# Side-chain requirements of a minibinder for a FecR domain protein

The target is a FecR domain-containing protein from Alphaproteobacteria. The binding site spans a set of strands, a helix that includes Glu201 to Ile211, and the loop that follows it. The strands offer both nonpolar side chains, such as Leu120, Leu162 and Leu164, and polar ones, such as Asp39, Glu77 and Thr87.

Target sequence: MMPSRATLPPALLPALLAAASTLFGPSAAGAAGVVGRVDKVERQAVAVVEGQSRDMTPTGPVYFSDMIRTGGSSRLEAKLSDGTVLTLGEHAKLTVDEFVYKPERQGGKLGITVARGAFLFVGGKIEGPTGGNVAIRTAVGTLGVRGTTVWGGPIDGGFGVLVLDGLVTVNTPRGRVTLRKGEGTMVYSGRAPQKAAPWPEDRTKRAVATISFTPGR

The binder is a three-helix protein of 71 residues.

Starting sequence: MTDNEEAQKEMDRLLKEVKKLYLELLKELGDPEEALREMKKYIRREVGNSQLAIFLIFLLEFFEKRRAARQ

The two are predicted to dock like this:
Amino acid sequence: MMPSRATLPPALLPALLAAASTLFGPSAAGAAGVVGRVDKVERQAVAVVEGQSRDMTPTGPVYFSDMIRTGGSSRLEAKLSDGTVLTLGEHAKLTVDEFVYKPERQGGKLGITVARGAFLFVGGKIEGPTGGNVAIRTAVGTLGVRGTTVWGGPIDGGFGVLVLDGLVTVNTPRGRVTLRKGEGTMVYSGRAPQKAAPWPEDRTKRAVATISFTPGR
Amino acid sequence: MTDNEEAQKEMDRLLKEVKKLYLELLKELGDPEEALREMKKYIRREVGNSQLAIFLIFLLEFFEKRRAARQ
């Protein structure tokens, strides 16, 4: 019997995914060129450097300028040294183009290019309180982020951006839009980003599915 | 079924259960803000700090916003 309003019964969600929380935290290794660690991989993910590929596996390193690619039906989650979490869906291409992190100062610089595929970005300590430290370049434009959890990727015949927390500016050659928590936009070829608005629940669930891991894998 | 379809089906199932638990807690506590706060703690405890927890919490908050908008 739960006597307090503060506690839910622990057994009511036995069907919840036994999603591995990060079971293997990254080492605090300061090796040159290492910007983060792989937390999870589903199916296939590789890093390509100078035409040579390296399989990406849990606990393995992420190096500055690795060209990260995921295969079909694949997922990758990586945690950067500043606490940024990147999740990639299938057929994705991502590069960390700039990474300057100084723990004694709040801030630094983080540049990411997502050339293809869907992603989830959860900001870490580089973002800082004022913004301007992180840029996410996509096929349609550049996202400026502040205090952010953001999904981006192909959806519904265009490129979608959905803000789960924080603030995002979407900058394209055709125009700019500012998105706050709960808002999204669609960018269609040759058009400015649509006005900020909440997304339909169905679109949101389909976006989430693009970067969700399968349980028990 | 594709992996995206499998993931979407699983998300739908979990979200349905989370919404059910939330409504039960809301009835008990009588305050959506408090009920959401407790559900966030519960989800993080049961699911961890995964992307799944982030999305379940986001979708739950969206569910309450729409429910409340019915006036």

All structures and binding effects described here are computed, and none has been measured. Each mutant is made from the reference, the best design up to that point, and compared with it. Mutations always refer to the binder.

## The middle of helix 3

The mutation p.Ile54Val shortens a side chain that only grazes target Val122, Thr149 and Leu164. The prediction is that it probably impairs binding, and Ile54 stays. The mutant cannot be placed reliably on the target. Such light contacts hardly explain the loss, although valine's poorer fit to helical backbones may contribute.

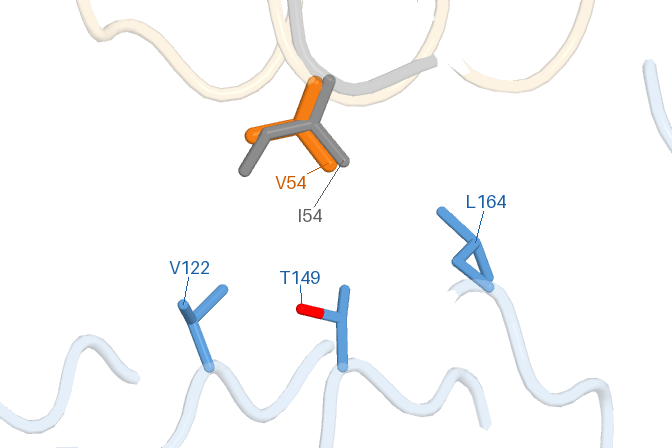
The site of p.Ile54Val, with the old side chain in gray, the new one in orange, and target Val122, Thr149 and Leu164 in blue. Only one of the repeated predictions is pictured each time, with dashes for its possible hydrogen bonds; the discussion ignores those that don't recur across predictions.

Next, p.Phe55Tyr adds a hydroxyl to a ring that rests against target Leu120, Leu164, Val208 and Ile211. Bearing this substitution, the binder is predicted to bind much less strongly, so the reference stands. No dependable bound arrangement emerges. A hydroxyl is costly to bury among nonpolar groups, and in this sequence background the ring may have no good alternative position.

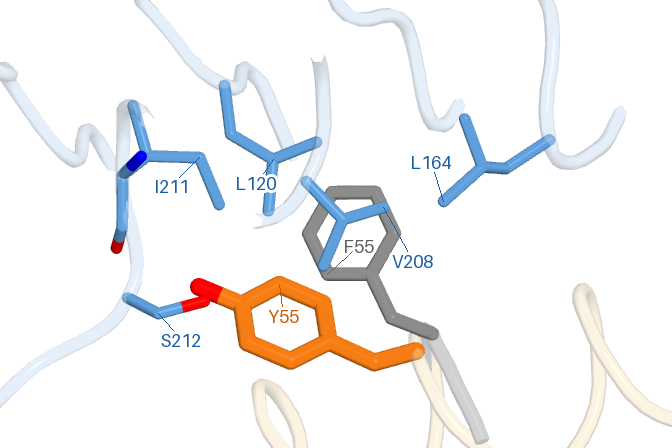
The mutation p.Phe55Tyr beside target Leu120, Leu164, Val208, Ile211 and Ser212.

## Along helices 1 and 3

One mutant combines p.Asp3Pro and p.Phe62Lys. Binder Asp3 touches target Ser73 and forms a salt bridge with Arg43, but also lies near the negative Glu42. Binder Phe62 leans on target Glu201. Compared with the reference, the pair produces tighter predicted binding, and both mutations are carried forward.

Binder Pro3 keeps the Ser73 contact, while Lys62 hydrogen-bonds to the backbone of target Trp199. The binder shifts: its Gln51 reaches target Ile211, and its Phe55 exchanges Ile211 for target Trp151 and Thr204. Proline often suits the start of a helix, and lysine suits polar surroundings, but neither mutation can be credited alone.

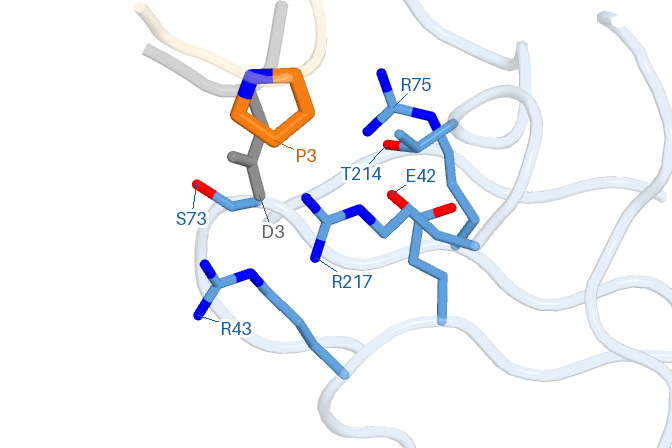
The mutation p.Asp3Pro among target residues including Glu42, Arg43 and Ser73.

In p.Leu59Lys, a charged side chain replaces a leucine lying against target Thr204. So modified, the binder is expected to bind far less readily, and Leu59 is retained. The mutant's position on the target is uncertain. A plausible reason is that the charge sits too close to the nonpolar center of the interface to remain well hydrated.

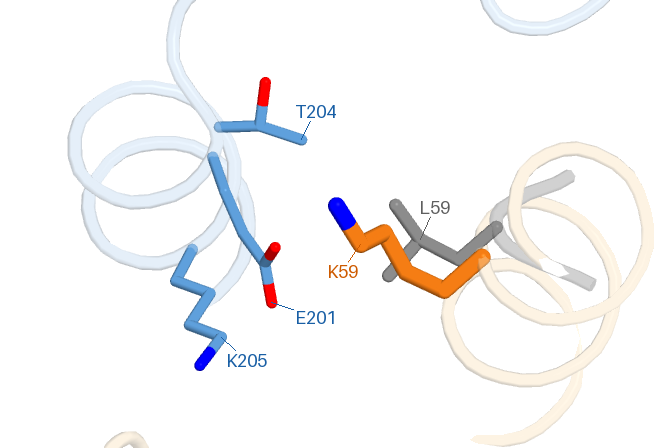
The mutation p.Leu59Lys facing target Glu201, Thr204 and Lys205.

The pair p.Ala7Glu and p.Phe58His alters both helices. Binder Ala7 touches target Ala209, and binder Phe58 covers target Leu162, Leu164, Gly182 and Thr204. The computed effect on binding is strongly unfavorable, and neither mutation is kept. No trustworthy complex is obtained. Glutamate may crowd the space that alanine fills, histidine may be too polar for the leucines, or both may apply.

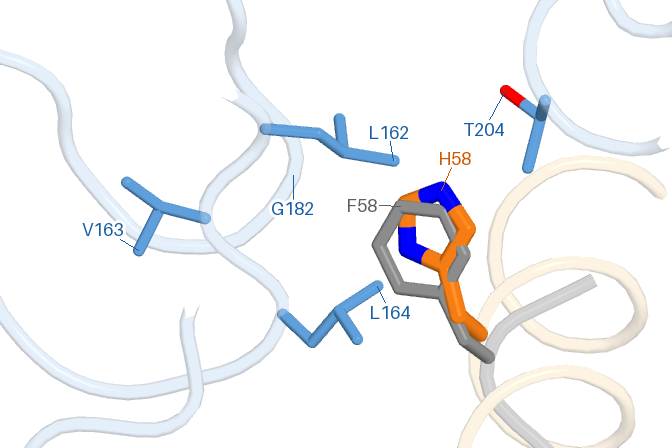
The mutation p.Phe58His with target Leu162, Val163, Leu164, Gly182 and Thr204.

The mutation p.Lys62Gly removes the side chain of the residue that hydrogen-bonds to target Trp199. With it, the binder is predicted to grip the target about as well as before, and Lys62 remains. Glycine makes no lasting contact, while binder Phe55 regains target Ile211 and loses Thr204. The hydrogen bond thus seems to be worth little, suggesting that the earlier gain comes from the change at position 3 or from removing Phe62.

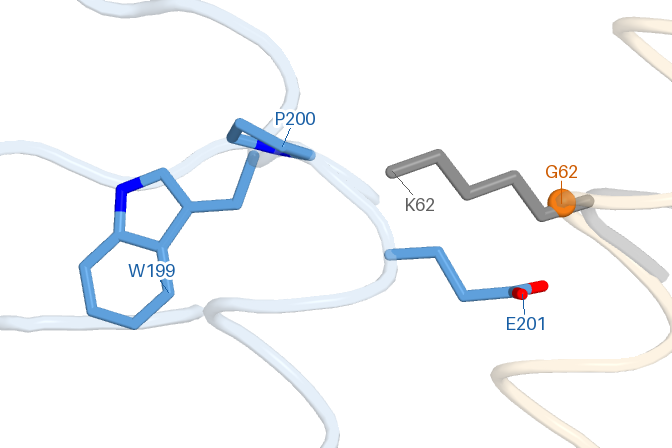
The mutation p.Lys62Gly near target Trp199, Pro200 and Glu201.

Two aspartates enter with p.Glu28Asp and p.Phe55Asp. Binder Glu28 touches the target's Pro3, while binder Phe55 nestles among target Leu120, Trp151, Leu164, Thr204 and Val208. By prediction, the pair probably impairs binding severely, and it is set aside. The new contacts cannot be assigned with confidence. Putting a carboxylate in place of a buried ring is the likelier cause, though this mutant does not separate the two changes.

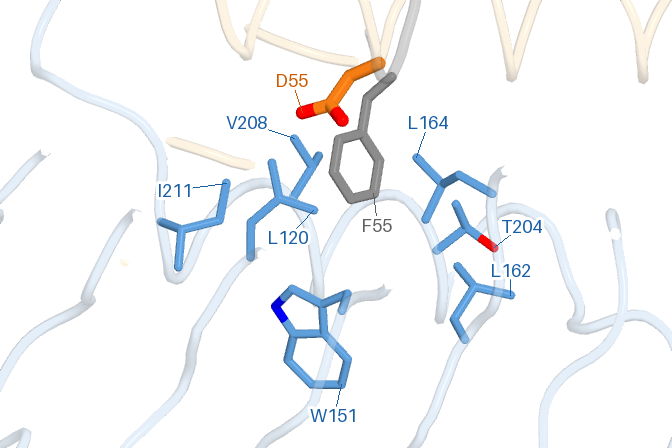
The p.Phe55Asp mutant laid onto the reference pose, with target residues including Leu120, Trp151, Leu164 and Val208.

## Helices 1 and 2

On its own, p.Glu28Val replaces the glutamate that touches the target's Pro3. Bearing valine here, the binder has essentially unchanged predicted binding strength, and the reference stands. Binder Val28 has no persistent partner on the target. The contact appears dispensable, which supports the suspicion that position 55 causes the preceding loss.

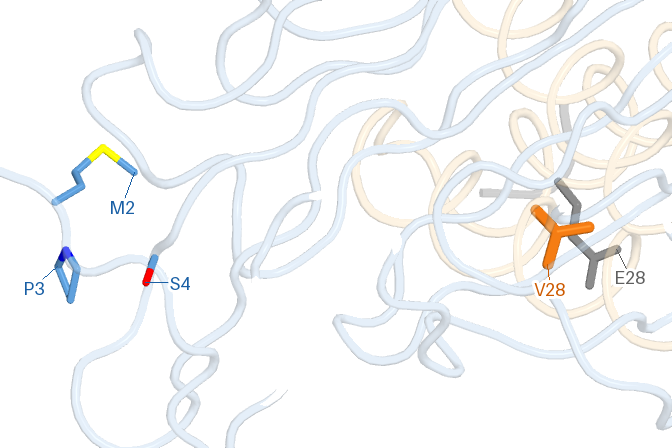
The mutation p.Glu28Val alongside target Met2, Pro3 and Ser4.

A triple mutant carries p.Asn4Glu, p.Tyr42Lys and p.Glu46Asp. Binder Asn4 hydrogen-bonds to target Arg75, Tyr42 touches target Leu8, and Glu46 makes no regular contact. Compared with the reference, the three produce equivalent modelled binding and are not adopted. Binder Glu4 now lies near the like charge of target Glu90, and the other two residues have no stable partners. Either the lost contacts matter little or opposing effects cancel.

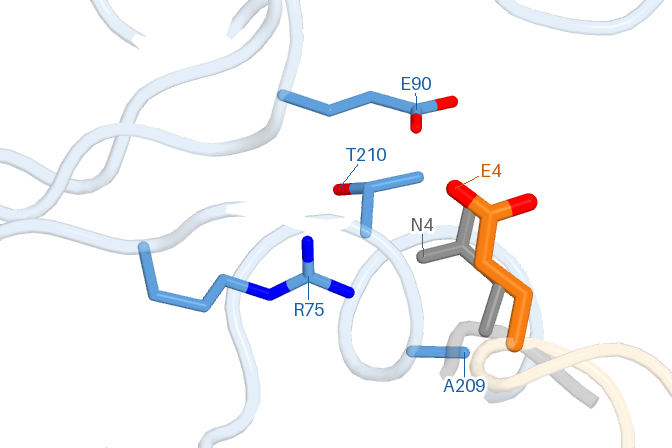
The mutation p.Asn4Glu with target Arg75, Glu90, Ala209 and Thr210.

The mutation p.Asn4Gln lengthens the amide side chain at the position bonded to target Arg75. The binder is expected to bind much as before, so Asn4 stays. Glutamine gives up the hydrogen bond and rests on target Ala209 instead. An exposed hydrogen bond often adds little because water can substitute for it, and that may be the case here.

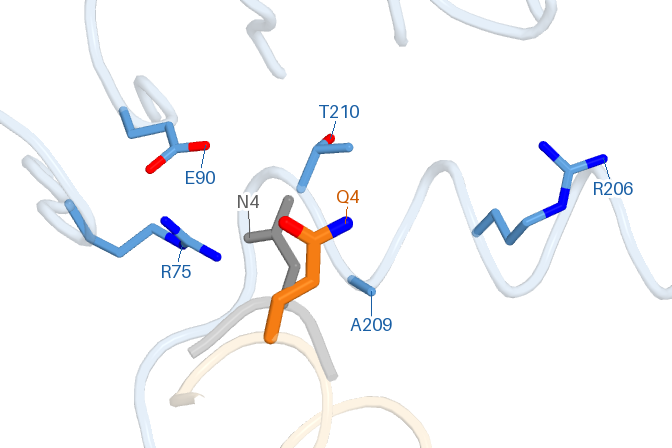
The mutation p.Asn4Gln near target Arg75, Glu90, Arg206, Ala209 and Thr210.

## The start of helix 3 and the target's strands

In p.Ser50Arg, a long cationic side chain replaces a serine that scarcely reaches target Glu77. The predicted effect on binding is strongly favorable, and this mutant becomes the reference.

Binder Arg50 forms salt bridges with target Asp39 and Glu77 and lies along Glu77 and Val85. Nearby, binder Asn49 gains a hydrogen bond to the backbone of target Phe213, and binder Leu52 meets target Ser212. Arginine's reach and charge apparently suit this acidic patch well enough to outweigh the closeness of target Lys79.

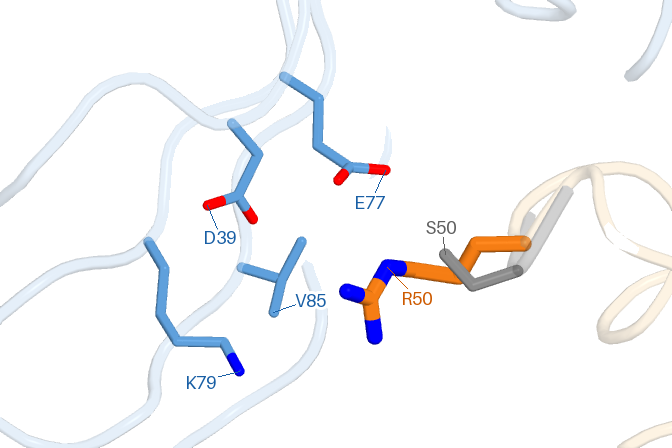
The mutation p.Ser50Arg with target Asp39, Glu77, Lys79 and Val85.

The next mutant combines p.Asn4Asp, p.Gln51Ala and p.Phe55Tyr. Binder Asn4 contacts target Arg75 and Ala209. Binder Gln51 hydrogen-bonds to target Glu77 and Thr87 and touches Leu120, Ile211 and Phe213, while binder Phe55 occupies its nonpolar pocket. With these mutations, the binder is predicted to grip the target less well, and none is kept.

In the shifted complex, binder Asp4 forms a salt bridge with target Arg75, Ala51 touches only target Ile211 and Ser212, and Tyr55 lies on target Thr204, Lys205 and Val208. Losing glutamine's hydrogen bonds and the ring's leucine contacts could each contribute.

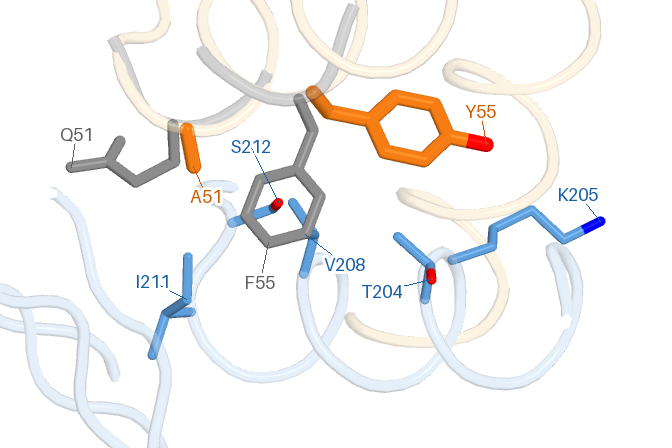
The mutations p.Phe55Tyr and p.Gln51Ala, with the old binder laid onto the new pose, near target Thr204, Lys205, Val208, Ile211 and Ser212.

The pair p.Leu15Asn and p.Gln51Arg changes a leucine touching target Glu201 and the glutamine bonded to target Glu77 and Thr87. The computed outcome is that it probably weakens binding greatly, so the reference is unchanged.

Binder Asn15 hydrogen-bonds to Glu201, and binder Arg51 forms a salt bridge with Glu77 but lacks the hydrogen bond to Thr87. The binder shifts, and its Asn49 loses the bond to target Phe213. Arginine may be too bulky here, although the loss of Leu15 could also be responsible. New polar contacts do not guarantee a better interface.

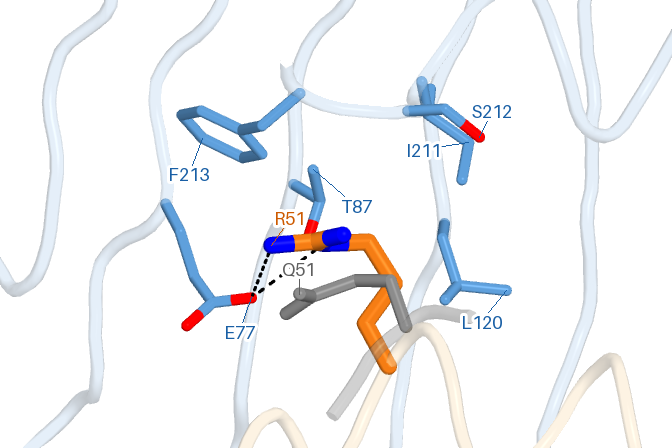
The mutation p.Gln51Arg, with the old binder laid onto the new pose, among target residues including Glu77, Thr87 and Phe213.

## Helix 3 beside the target's helix

Another mutant joins p.Phe58Val with p.Arg66Ser. Binder Phe58 spans target Leu162, Leu164, Gly182 and Thr204, whereas Arg66 has no consistent partner. Bearing both substitutions, the binder is predicted to bind far less strongly, and both are dropped. Val58 reaches only target Leu164, and binder Ile54 settles against target Thr149 and Leu164. The lost aromatic surface is the likely cause, consistent with the histidine mutant, though position 58 is not changed alone in either.

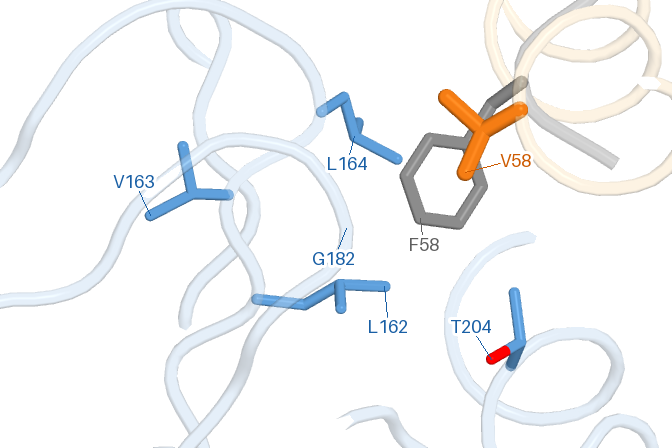
The mutation p.Phe58Val against target Leu162, Val163, Leu164, Gly182 and Thr204.

The mutations p.Leu52Ile, p.Phe55Tyr and p.Leu59Met fall on successive helical turns. Binder Leu52 touches target Ser212, Phe55 sits among target Leu120, Trp151, Leu164, Thr204 and Val208, and binder Leu59 touches Thr204. Compared with the reference, the combination produces tighter predicted binding, and all three are carried forward.

Binder Ile52 only brushes target Ser212 and Pro215. Tyr55 lies on target Thr204, Lys205 and Val208, and Met59 reaches target Glu201. Binder Gln8 and Met11 gain contacts with the target helix, although the salt bridge from binder Lys19 to Glu201 is among the contacts lost. Since tyrosine alone fares badly in the starting design, its new neighbors may help it settle against the helix. Their separate contributions are unresolved.

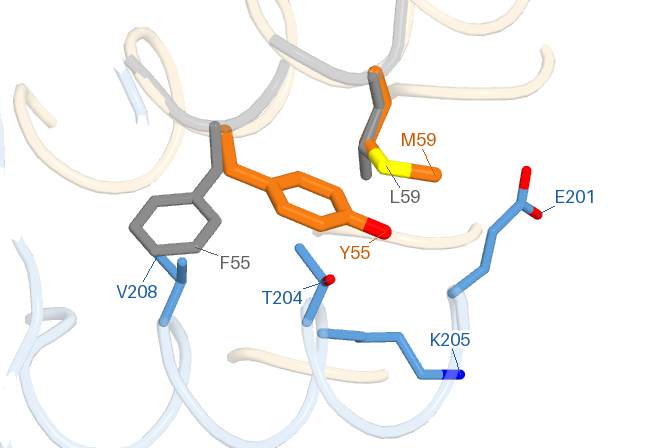
The mutations p.Phe55Tyr and p.Leu59Met, with the old binder laid onto the new pose, facing target Glu201, Thr204, Lys205 and Val208.

The set p.Glu24Arg, p.Glu46Lys and p.Tyr55Ser reverses two charges that make no lasting target contact and removes the ring lying on target Thr204, Lys205 and Val208. The binder is now expected to bind far less readily, and the reference holds. Binder Ser55 touches only Val208, Met59 loses target Glu201, and the two new basic residues remain unpartnered. The missing ring is the simplest explanation, though an effect of the charge reversals cannot be excluded.

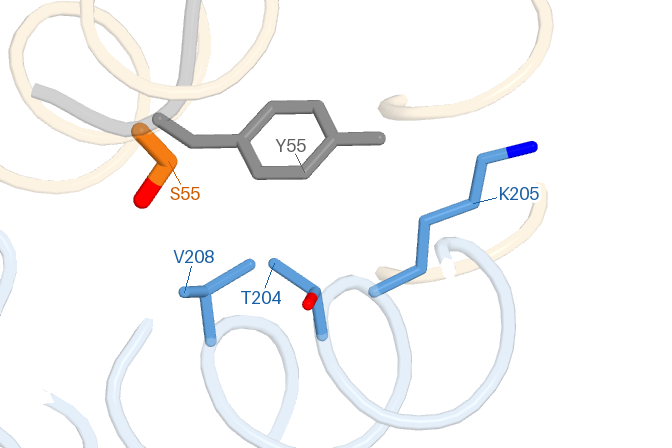
The mutation p.Tyr55Ser with target Thr204, Lys205 and Val208.

## The whole interface

The best design carries p.Asp3Pro, p.Ser50Arg, p.Leu52Ile, p.Phe55Tyr, p.Leu59Met and p.Phe62Lys. Its predicted binding is far better than that of the starting design, and its interface is modelled with confidence.

Final sequence: MTPNEEAQKEMDRLLKEVKKLYLELLKELGDPEEALREMKKYIRREVGNRQIAIYLIFMLEKFEKRRAARQ

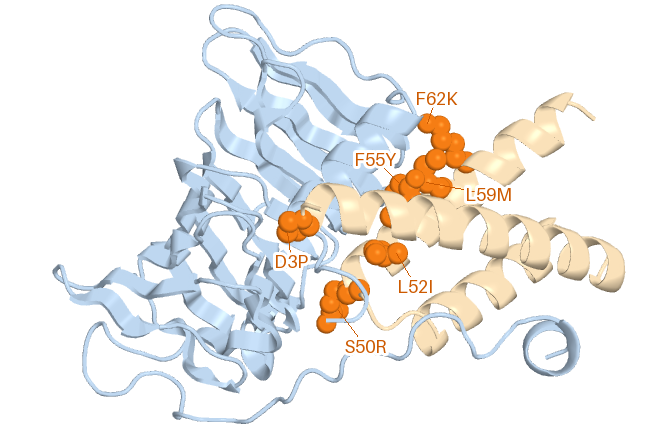
The final complex, with the target in pale blue, the binder in pale orange, and side chains that differ from the start as orange spheres.

The predictions favor a binder that engages this target chiefly through helix 3, with helix 1 lying along target Lys205 to Ala209. Binder position 50 is best served by arginine, which reaches the acidic patch at target Glu77 and gives the clearest gain from a single mutation. Position 51 appears to prefer glutamine, hydrogen-bonded to target Glu77 and Thr87.

Further along the binder, the predictions favor isoleucine over valine at 54, aromatic rings at 55 and 58, and a nonpolar side chain at 59. Phenylalanine suits both ring positions, whereas tyrosine at 55 is favored only in the design that also has Ile52 and Met59. Binder positions 4, 28, 42, 46 and 62 seem tolerant. The changes to avoid are charges at 55 or 59, small or strongly polar replacements for either ring and, on the weaker evidence of combined mutations, replacement of Gln51.